Designing a minibinder against a MaoC-like domain-containing protein

The starting design is a 90-residue minibinder: ETIEIDSSEFVKELKEVYKKNTGKDDKEKVMEYVFRFIDVAVKIMRGKISEEEAEEEGFKIIEEEGPLKGAKPAVKKFVKKLQKEREEAQ

Its target is a MaoC-like domain-containing protein from Pseudomonadota, or possibly one domain of it: MTFRYWFEDFKPGHVYEHGARRLEEREIIDFAREWDPQRYHVDPEAAKATPFGGLIASGWQSCGVAMRLMCDAYLNDSSCVGSPGIDEIRFLRPVRPGDTLRFRATVLDSAPSRSRAERGTVTFRWELLNQSGDVVLSMIGRQLYLRRPDVR

Predicted starting complex, target first:
Amino acid sequence: MTFRYWFEDFKPGHVYEHGARRLEEREIIDFAREWDPQRYHVDPEAAKATPFGGLIASGWQSCGVAMRLMCDAYLNDSSCVGSPGIDEIRFLRPVRPGDTLRFRATVLDSAPSRSRAERGTVTFRWELLNQSGDVVLSMIGRQLYLRRPDVR
Amino acid sequence: ETIEIDSSEFVKELKEVYKKNTGKDDKEKVMEYVFRFIDVAVKIMRGKISEEEAEEEGFKIIEEEGPLKGAKPAVKKFVKKLQKEREEAQ
């Protein structure tokens, strides 16, 4: 099996940035109706009366956008074999209809597995940035990657 | 559409300067500085900033009497590397 990115390619400070994706009002409402139907995610008029002053996207939708852009940026070209989890998620700014979101991944650390010689763990900071360059979502998480095969 | 930046050598250089100035191997603190440089690096790769402007922004991140004092050569080297990579990718 051949990948562009193996465990060894993810060194601290390595960055992937990919985008952009414009988030439209209809998709915000459709997502929220199924997964997070709070009034300020599904009803533009009701949202005006809240502290947000208008419709905002669910934070969970933002995580999905980050995941999709991550797949496009590097994940689907990599030897990733899953994740033990997300260490933190921070919803830093509202995401509104018409916002354009870019994805950035920065490698924080990498460590070979002590119990499985064929893989290692990479720790990332994952961010979504809006059209103004503001970070709207920040995550710290881990992914498991296969090590490059010995080809000698 | 995907920008990839290899800052691993820059991170090593910043770790060395940090250790020289503070006596500490504080990876988390060094990465806090690296995050601030990443915005500059992306601007270079997108052609949104000149080499001279990128150096000046990078130098602002280095405080004259801070833990990265003396890192300007590493910043210049990193900026030049990225500018060359951008030009070669066109």

All structures and effects on binding described here are computed predictions, not laboratory measurements.

The binder lays its first strand alongside a target strand, with backbone hydrogen bonds from Ile3 to target Glu17 and from Ile5 to target Val15. Its second helix covers the neighbouring sheet. There Phe35 and Ile38 meet target Thr106 and the side chains around it, while Asp39 and Arg46 form salt bridges with target Arg104 and Glu17, respectively. Each round edits the working design, meaning the best one so far.

1. The edit is methionine 31 to tryptophan, in the second helix, where methionine only grazes target Gly13, Thr106, Val107 and Leu108. Predicted affinity rises, and Trp31 joins the working design. The indole rests against target Pro12, Gly13, Thr106 and Leu108, and binder Ser7 gains a backbone-to-backbone hydrogen bond with that glycine. The broad ring probably covers surface that methionine leaves open.

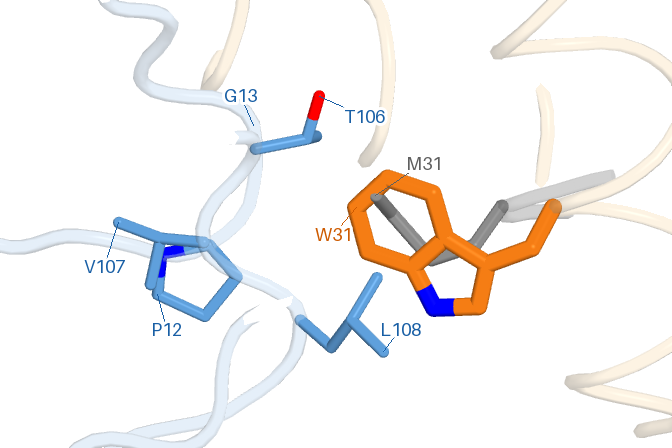
Methionine 31 to tryptophan, with the old side chain in gray, the new one in orange, and target Pro12, Gly13, Thr106, Val107 and Leu108 in blue. Only one of the repeated predictions is pictured each time, with dashes for its possible hydrogen bonds; some don't hold up in repeat predictions, and the text doesn't count them.

2. Next comes isoleucine 3 to tyrosine, at a strand position whose backbone pairs with target Glu17. The variant ranks lower, so Ile3 stays. The pairing survives, but binder Arg46 loses its salt bridge to the same glutamate, suggesting that the ring disturbs its neighbours.

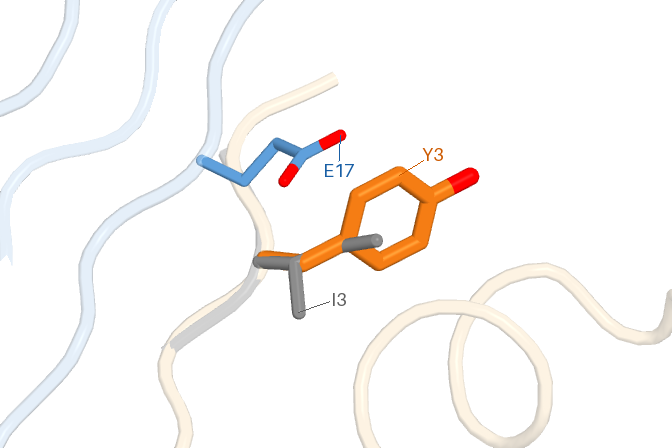
Isoleucine 3 to tyrosine, beside target Glu17.

3. This round combines glutamate 1 to aspartate with glutamate 4 to aspartate. Glu1 touches target His18, while Glu4, in the strand, forms a salt bridge with target Arg4 and contacts Tyr5 and Tyr16. The modelled interface deteriorates sharply, and both edits are dropped. Asp1 hardly reaches the target, and Asp4 trades target Arg4 and Tyr5 for a hydrogen bond to His14. Shorter reach may matter, but the contacts do not establish the cause.

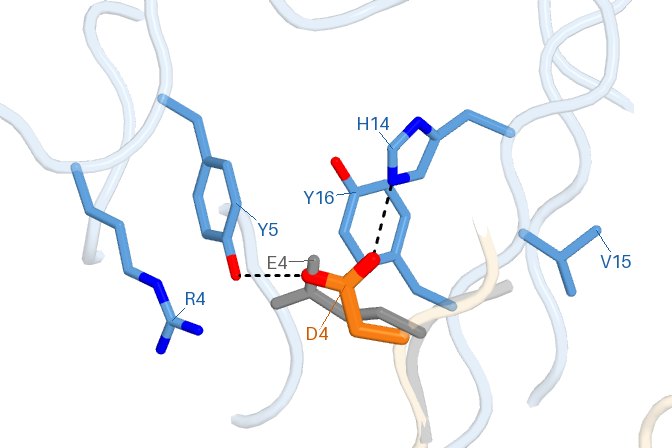
Glutamate 4 to aspartate, with target Arg4, Tyr5, His14 and Tyr16.

4. The edits are glutamate 1 to phenylalanine and, in the second helix, valine 42 to tyrosine. The old residues touch target His18 and Glu17, respectively. Predicted affinity falls steeply, and neither is kept. Phe1 makes a backbone hydrogen bond to target His18, while Tyr42 bonds to the backbone of target Val15 and Glu17 and meets Arg104. The tyrosine may crowd the paired strands, though its effect is not isolated.

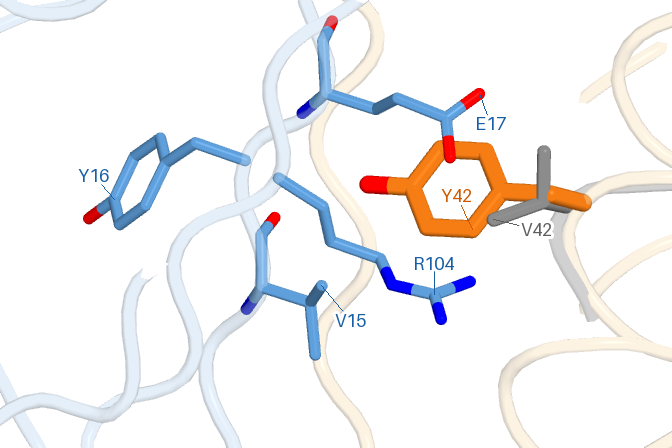
Valine 42 to tyrosine, with target Val15, Tyr16, Glu17 and Arg104.

5. Isoleucine 38 to leucine alters a helix residue lying against target Val15 and Arg104. The edit is expected to hurt and is set aside. Leu38 keeps only the valine contact, so isoleucine's branching near the backbone probably fits this spot better.

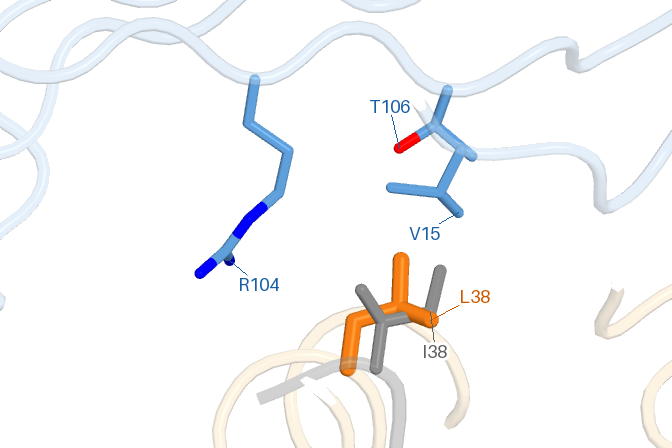
Isoleucine 38 to leucine, with target Val15, Arg104 and Thr106.

6. Threonine 2 to valine changes a loop residue that hydrogen-bonds to target His18 and touches Tyr16 and Ala73. The ranking is about level, and Thr2 remains. Val2 cannot make the side-chain hydrogen bond but lies against target His18 and Ala73, so a similar shape may be enough.

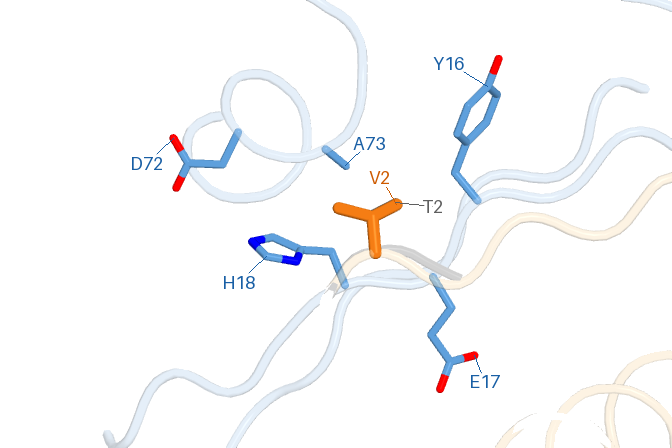
Threonine 2 to valine, with target Tyr16, His18 and Ala73.

7. Serine 8 to glycine, in the first helix, accompanies valine 42 to serine. Ser8 skims target Lys11, Pro12 and Gly13, and Val42 leans on target Glu17. The modelled interface improves, and both edits carry forward. Gly8 makes little contact, whereas Ser42 hydrogen-bonds to target Glu17. A hydroxyl plausibly suits that carboxylate better than valine's methyl groups do, although neither edit is tested alone.

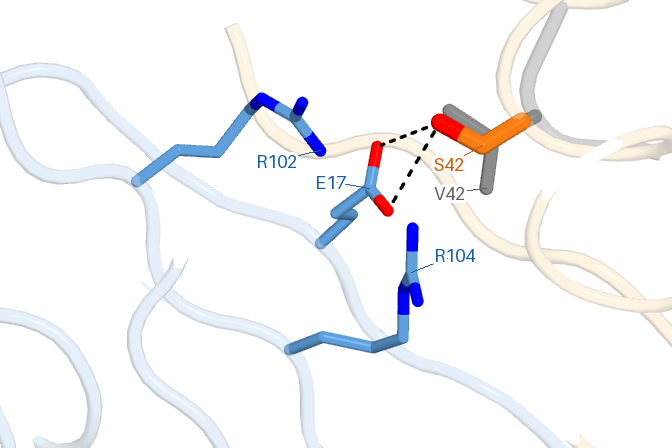
Valine 42 to serine, with target Glu17, Arg102 and Arg104.

8. Serine 7 to phenylalanine is paired with isoleucine 38 to leucine. Ser7, in the loop after the strand, hydrogen-bonds to the backbone of target Gly13, and Ile38 contacts target Val15 and Arg104. The pair ranks far lower and is discarded. Phe7 touches target Gly13 and Val15 and keeps the backbone pairing but loses serine's side-chain bond, while Leu38 retains only target Arg104. Leucine alone costs less in round 5, which suggests that Phe7 adds to the damage.

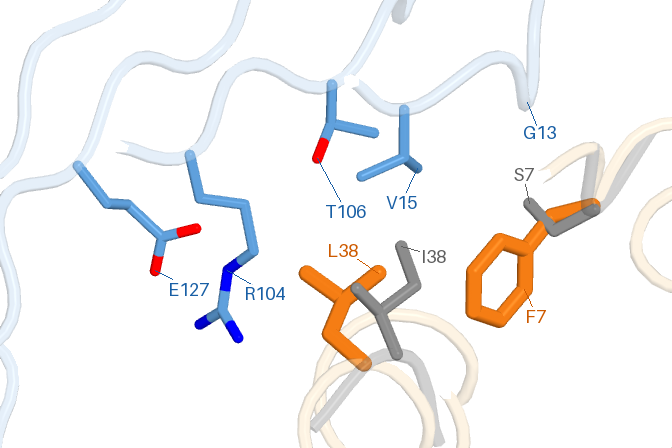
Isoleucine 38 to leucine and serine 7 to phenylalanine, with target Gly13, Val15, Arg104 and Thr106.

9. Glycine 8 to glutamate puts a side chain where the binder only brushes target Pro12 and Gly13. Predicted affinity is essentially unchanged, so the working design keeps Gly8. Glu8 reaches target Lys11 without forming a salt bridge, a contact that apparently adds little.

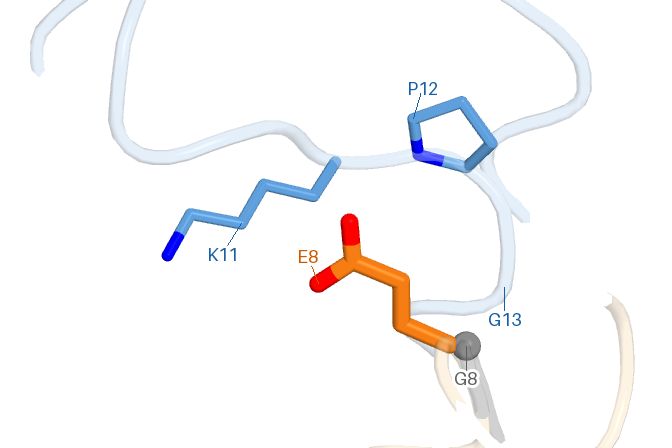
Glycine 8 to glutamate, with target Lys11, Pro12 and Gly13.

10. Glutamate 4 to lysine now comes together with glycine 8 to glutamate. Glu4 has a salt bridge to target Arg4, hydrogen bonds to Tyr5 and His14, and contact with Tyr16, while Gly8 is scarcely engaged. The variant ranks higher, and both edits are adopted. Glu8 again meets target Lys11, and Lys4 keeps target Tyr16 but gives up the polar bonds and sits near the like charge of Arg4. Binder Asp6 and Trp31 regain contact with target His14 and Pro12, respectively. Comparison with round 9 points to Lys4, at least alongside Glu8, yet its own contacts do not explain the gain.

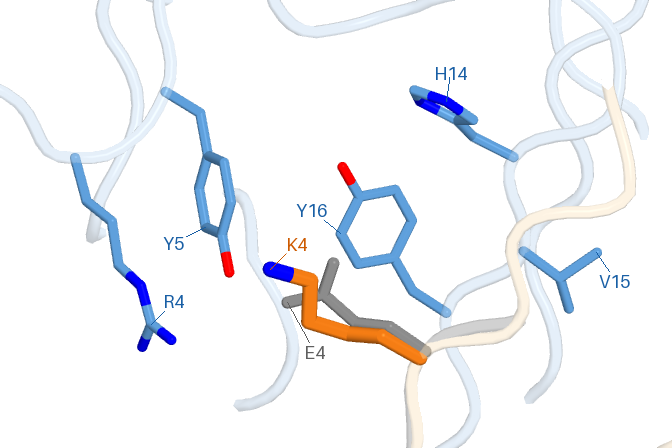
Glutamate 4 to lysine, with target Arg4, Tyr5, His14 and Tyr16.

11. This round makes the edits isoleucine 5 to valine and serine 42 to leucine. Ile5 pairs with and rests against target Val15, and Ser42 hydrogen-bonds to target Glu17. Together the edits are expected to hurt, and neither is retained. Val5 preserves its contacts, while Leu42 presses against target Glu17 and Arg104 without the hydrogen bond. Placing a nonpolar group between charged residues is a plausible cost, though the smaller Val5 could contribute.

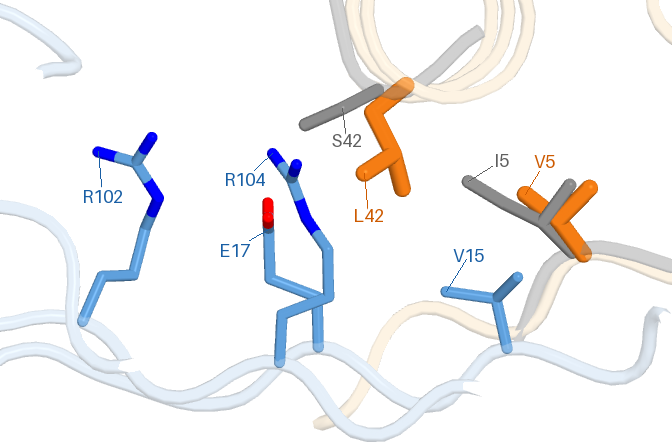
Isoleucine 5 to valine and serine 42 to leucine, with target Val15, Glu17, Arg102 and Arg104.

12. Glutamate 1 to methionine is tried with isoleucine 38 to leucine. Glu1 now lies at the fringe of target Glu17 and His18, and Ile38 still spans target Val15 and Arg104. Predicted affinity falls, leaving the working design as it is. Met1 gains a backbone hydrogen bond to target His18, but Leu38 loses the arginine as in round 5, which could account for the result.

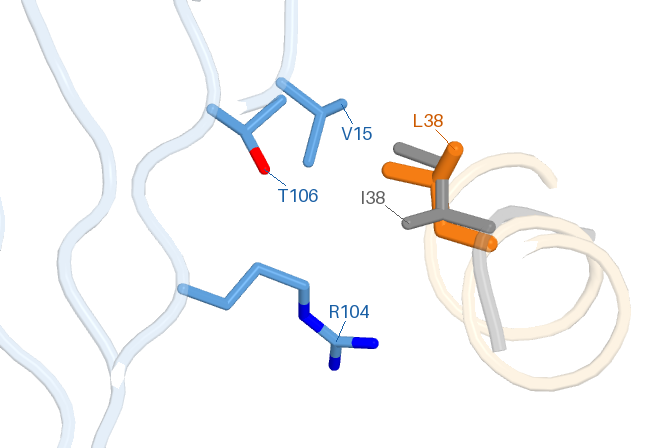
Isoleucine 38 to leucine, near target Val15, Arg104 and Thr106.

13. The edits are serine 7 to tyrosine and arginine 46 to glutamate. Ser7 bonds to target Gly13, while Arg46, in the second helix, forms a salt bridge with target Glu17 and lies against the like-charged Arg102. The variant ranks much lower and is rejected. Its placement on the target is too uncertain for new contacts to be read. Bulk at position 7, or an acid facing target Glu17, might be responsible.

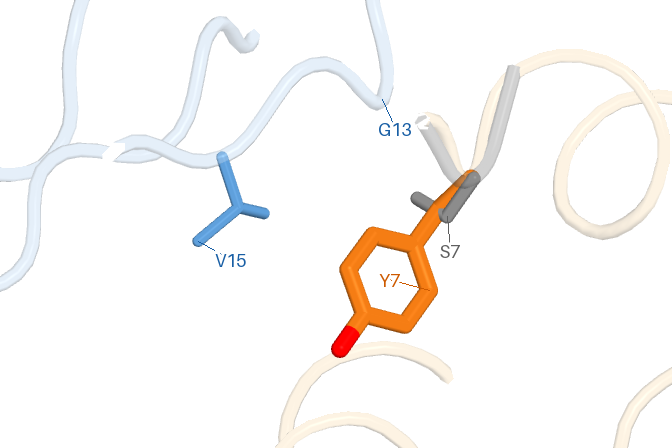
Serine 7 to tyrosine, with target Gly13 and Val15.

14. Isoleucine 5 to methionine and serine 7 to threonine alter the residues bonded to target Val15 and Gly13, respectively. The modelled interface deteriorates, so Ile5 and Ser7 stay. Both replacements make the same contacts as before, which leaves the decline unexplained.

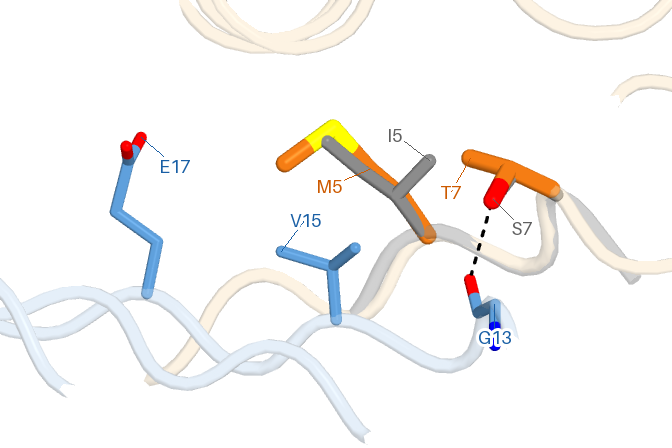
Isoleucine 5 to methionine and serine 7 to threonine, with target Gly13, Val15 and Glu17.

15. Threonine 2 to phenylalanine is combined with isoleucine 3 to tyrosine. Thr2 bonds to target His18 and touches Ala73, and Ile3 pairs with target Glu17. This combination ranks lower and is not carried forward. Phe2 contacts target Tyr16 and Ala73 but loses the histidine bond, and Tyr3 keeps its pairing while leaning on target Glu17. Since Tyr3 alone ranks lower in round 2, Phe2 need not be at fault.

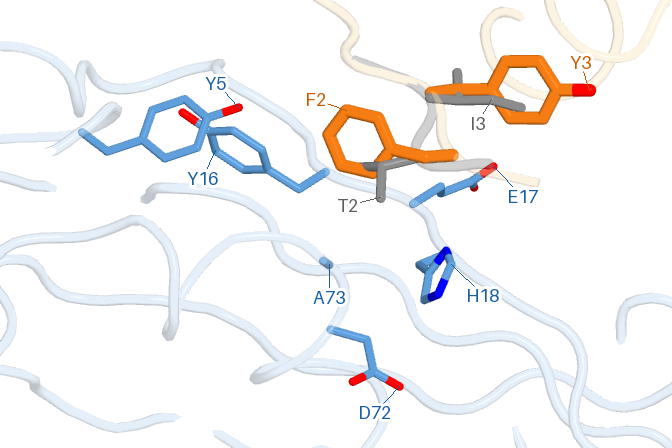
Threonine 2 to phenylalanine and isoleucine 3 to tyrosine, with target Tyr16, Glu17, His18 and Ala73.

16. Phenylalanine 35 to tyrosine and aspartate 39 to leucine both lie in the second helix. Phe35 covers target Thr106, Leu108 and Arg125, and Asp39 forms a salt bridge with target Arg104. Predicted affinity falls sharply, and both edits are dropped. Tyr35 loses target Leu108, and Leu39 makes only glancing contact with target Arg104 and Leu129. Losing the charge pair, the nonpolar contact or both is the likely cause.

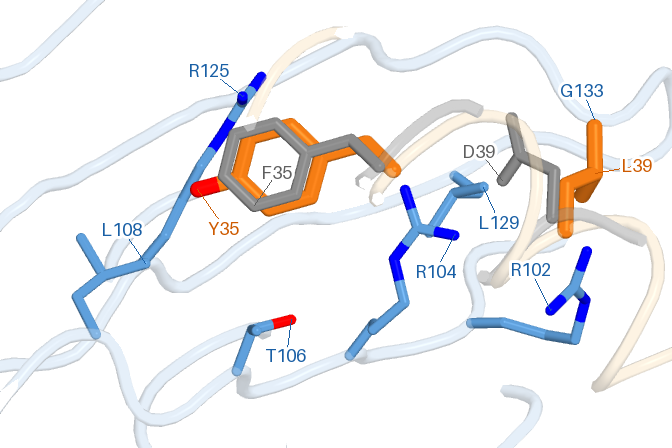
Phenylalanine 35 to tyrosine and aspartate 39 to leucine, with target Arg104, Thr106, Leu108, Arg125 and Leu129.

The best design overall is the one from round 10, carrying Lys4, Glu8, Trp31 and Ser42. It ranks far higher than the start, and its interface is predicted with confidence.

Its sequence is: ETIKIDSEEFVKELKEVYKKNTGKDDKEKVWEYVFRFIDVASKIMRGKISEEEAEEEGFKIIEEEGPLKGAKPAVKKFVKKLQKEREEAQ

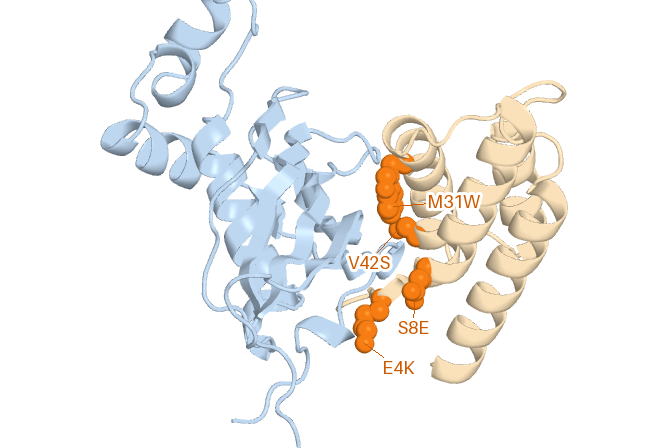
The whole final complex, with the target in pale blue, the binder in pale orange and the side chains that differ from the start as orange spheres.

Against this target, the predictions favor a binder that pairs its backbone with target Glu17, Val15 and Gly13 through positions 3, 5 and 7. Isoleucine at 3 and 5 and a small serine at 7 serve best among the variants tried. Lysine is favored at 4 when glutamate occupies 8, for no evident structural reason. Position 2 accepts threonine or valine, and position 8 glycine or glutamate.

On the binder's second helix, the predictions favor a large aromatic residue at 31 and phenylalanine at 35, both over target Thr106 and Leu108, followed by isoleucine at 38 against target Val15. Farther along, they favor polar partners for the target's charges: Asp39 for target Arg104, and Ser42 and Arg46 for target Glu17.

The clearest things to avoid are tyrosine at 3 and leucine at 38, each predicted to hurt on its own. Aromatic residues at 7, bulky ones at 42, and removal of the salt bridges at 39 or 46 also appear unfavorable, though that evidence comes only from paired edits.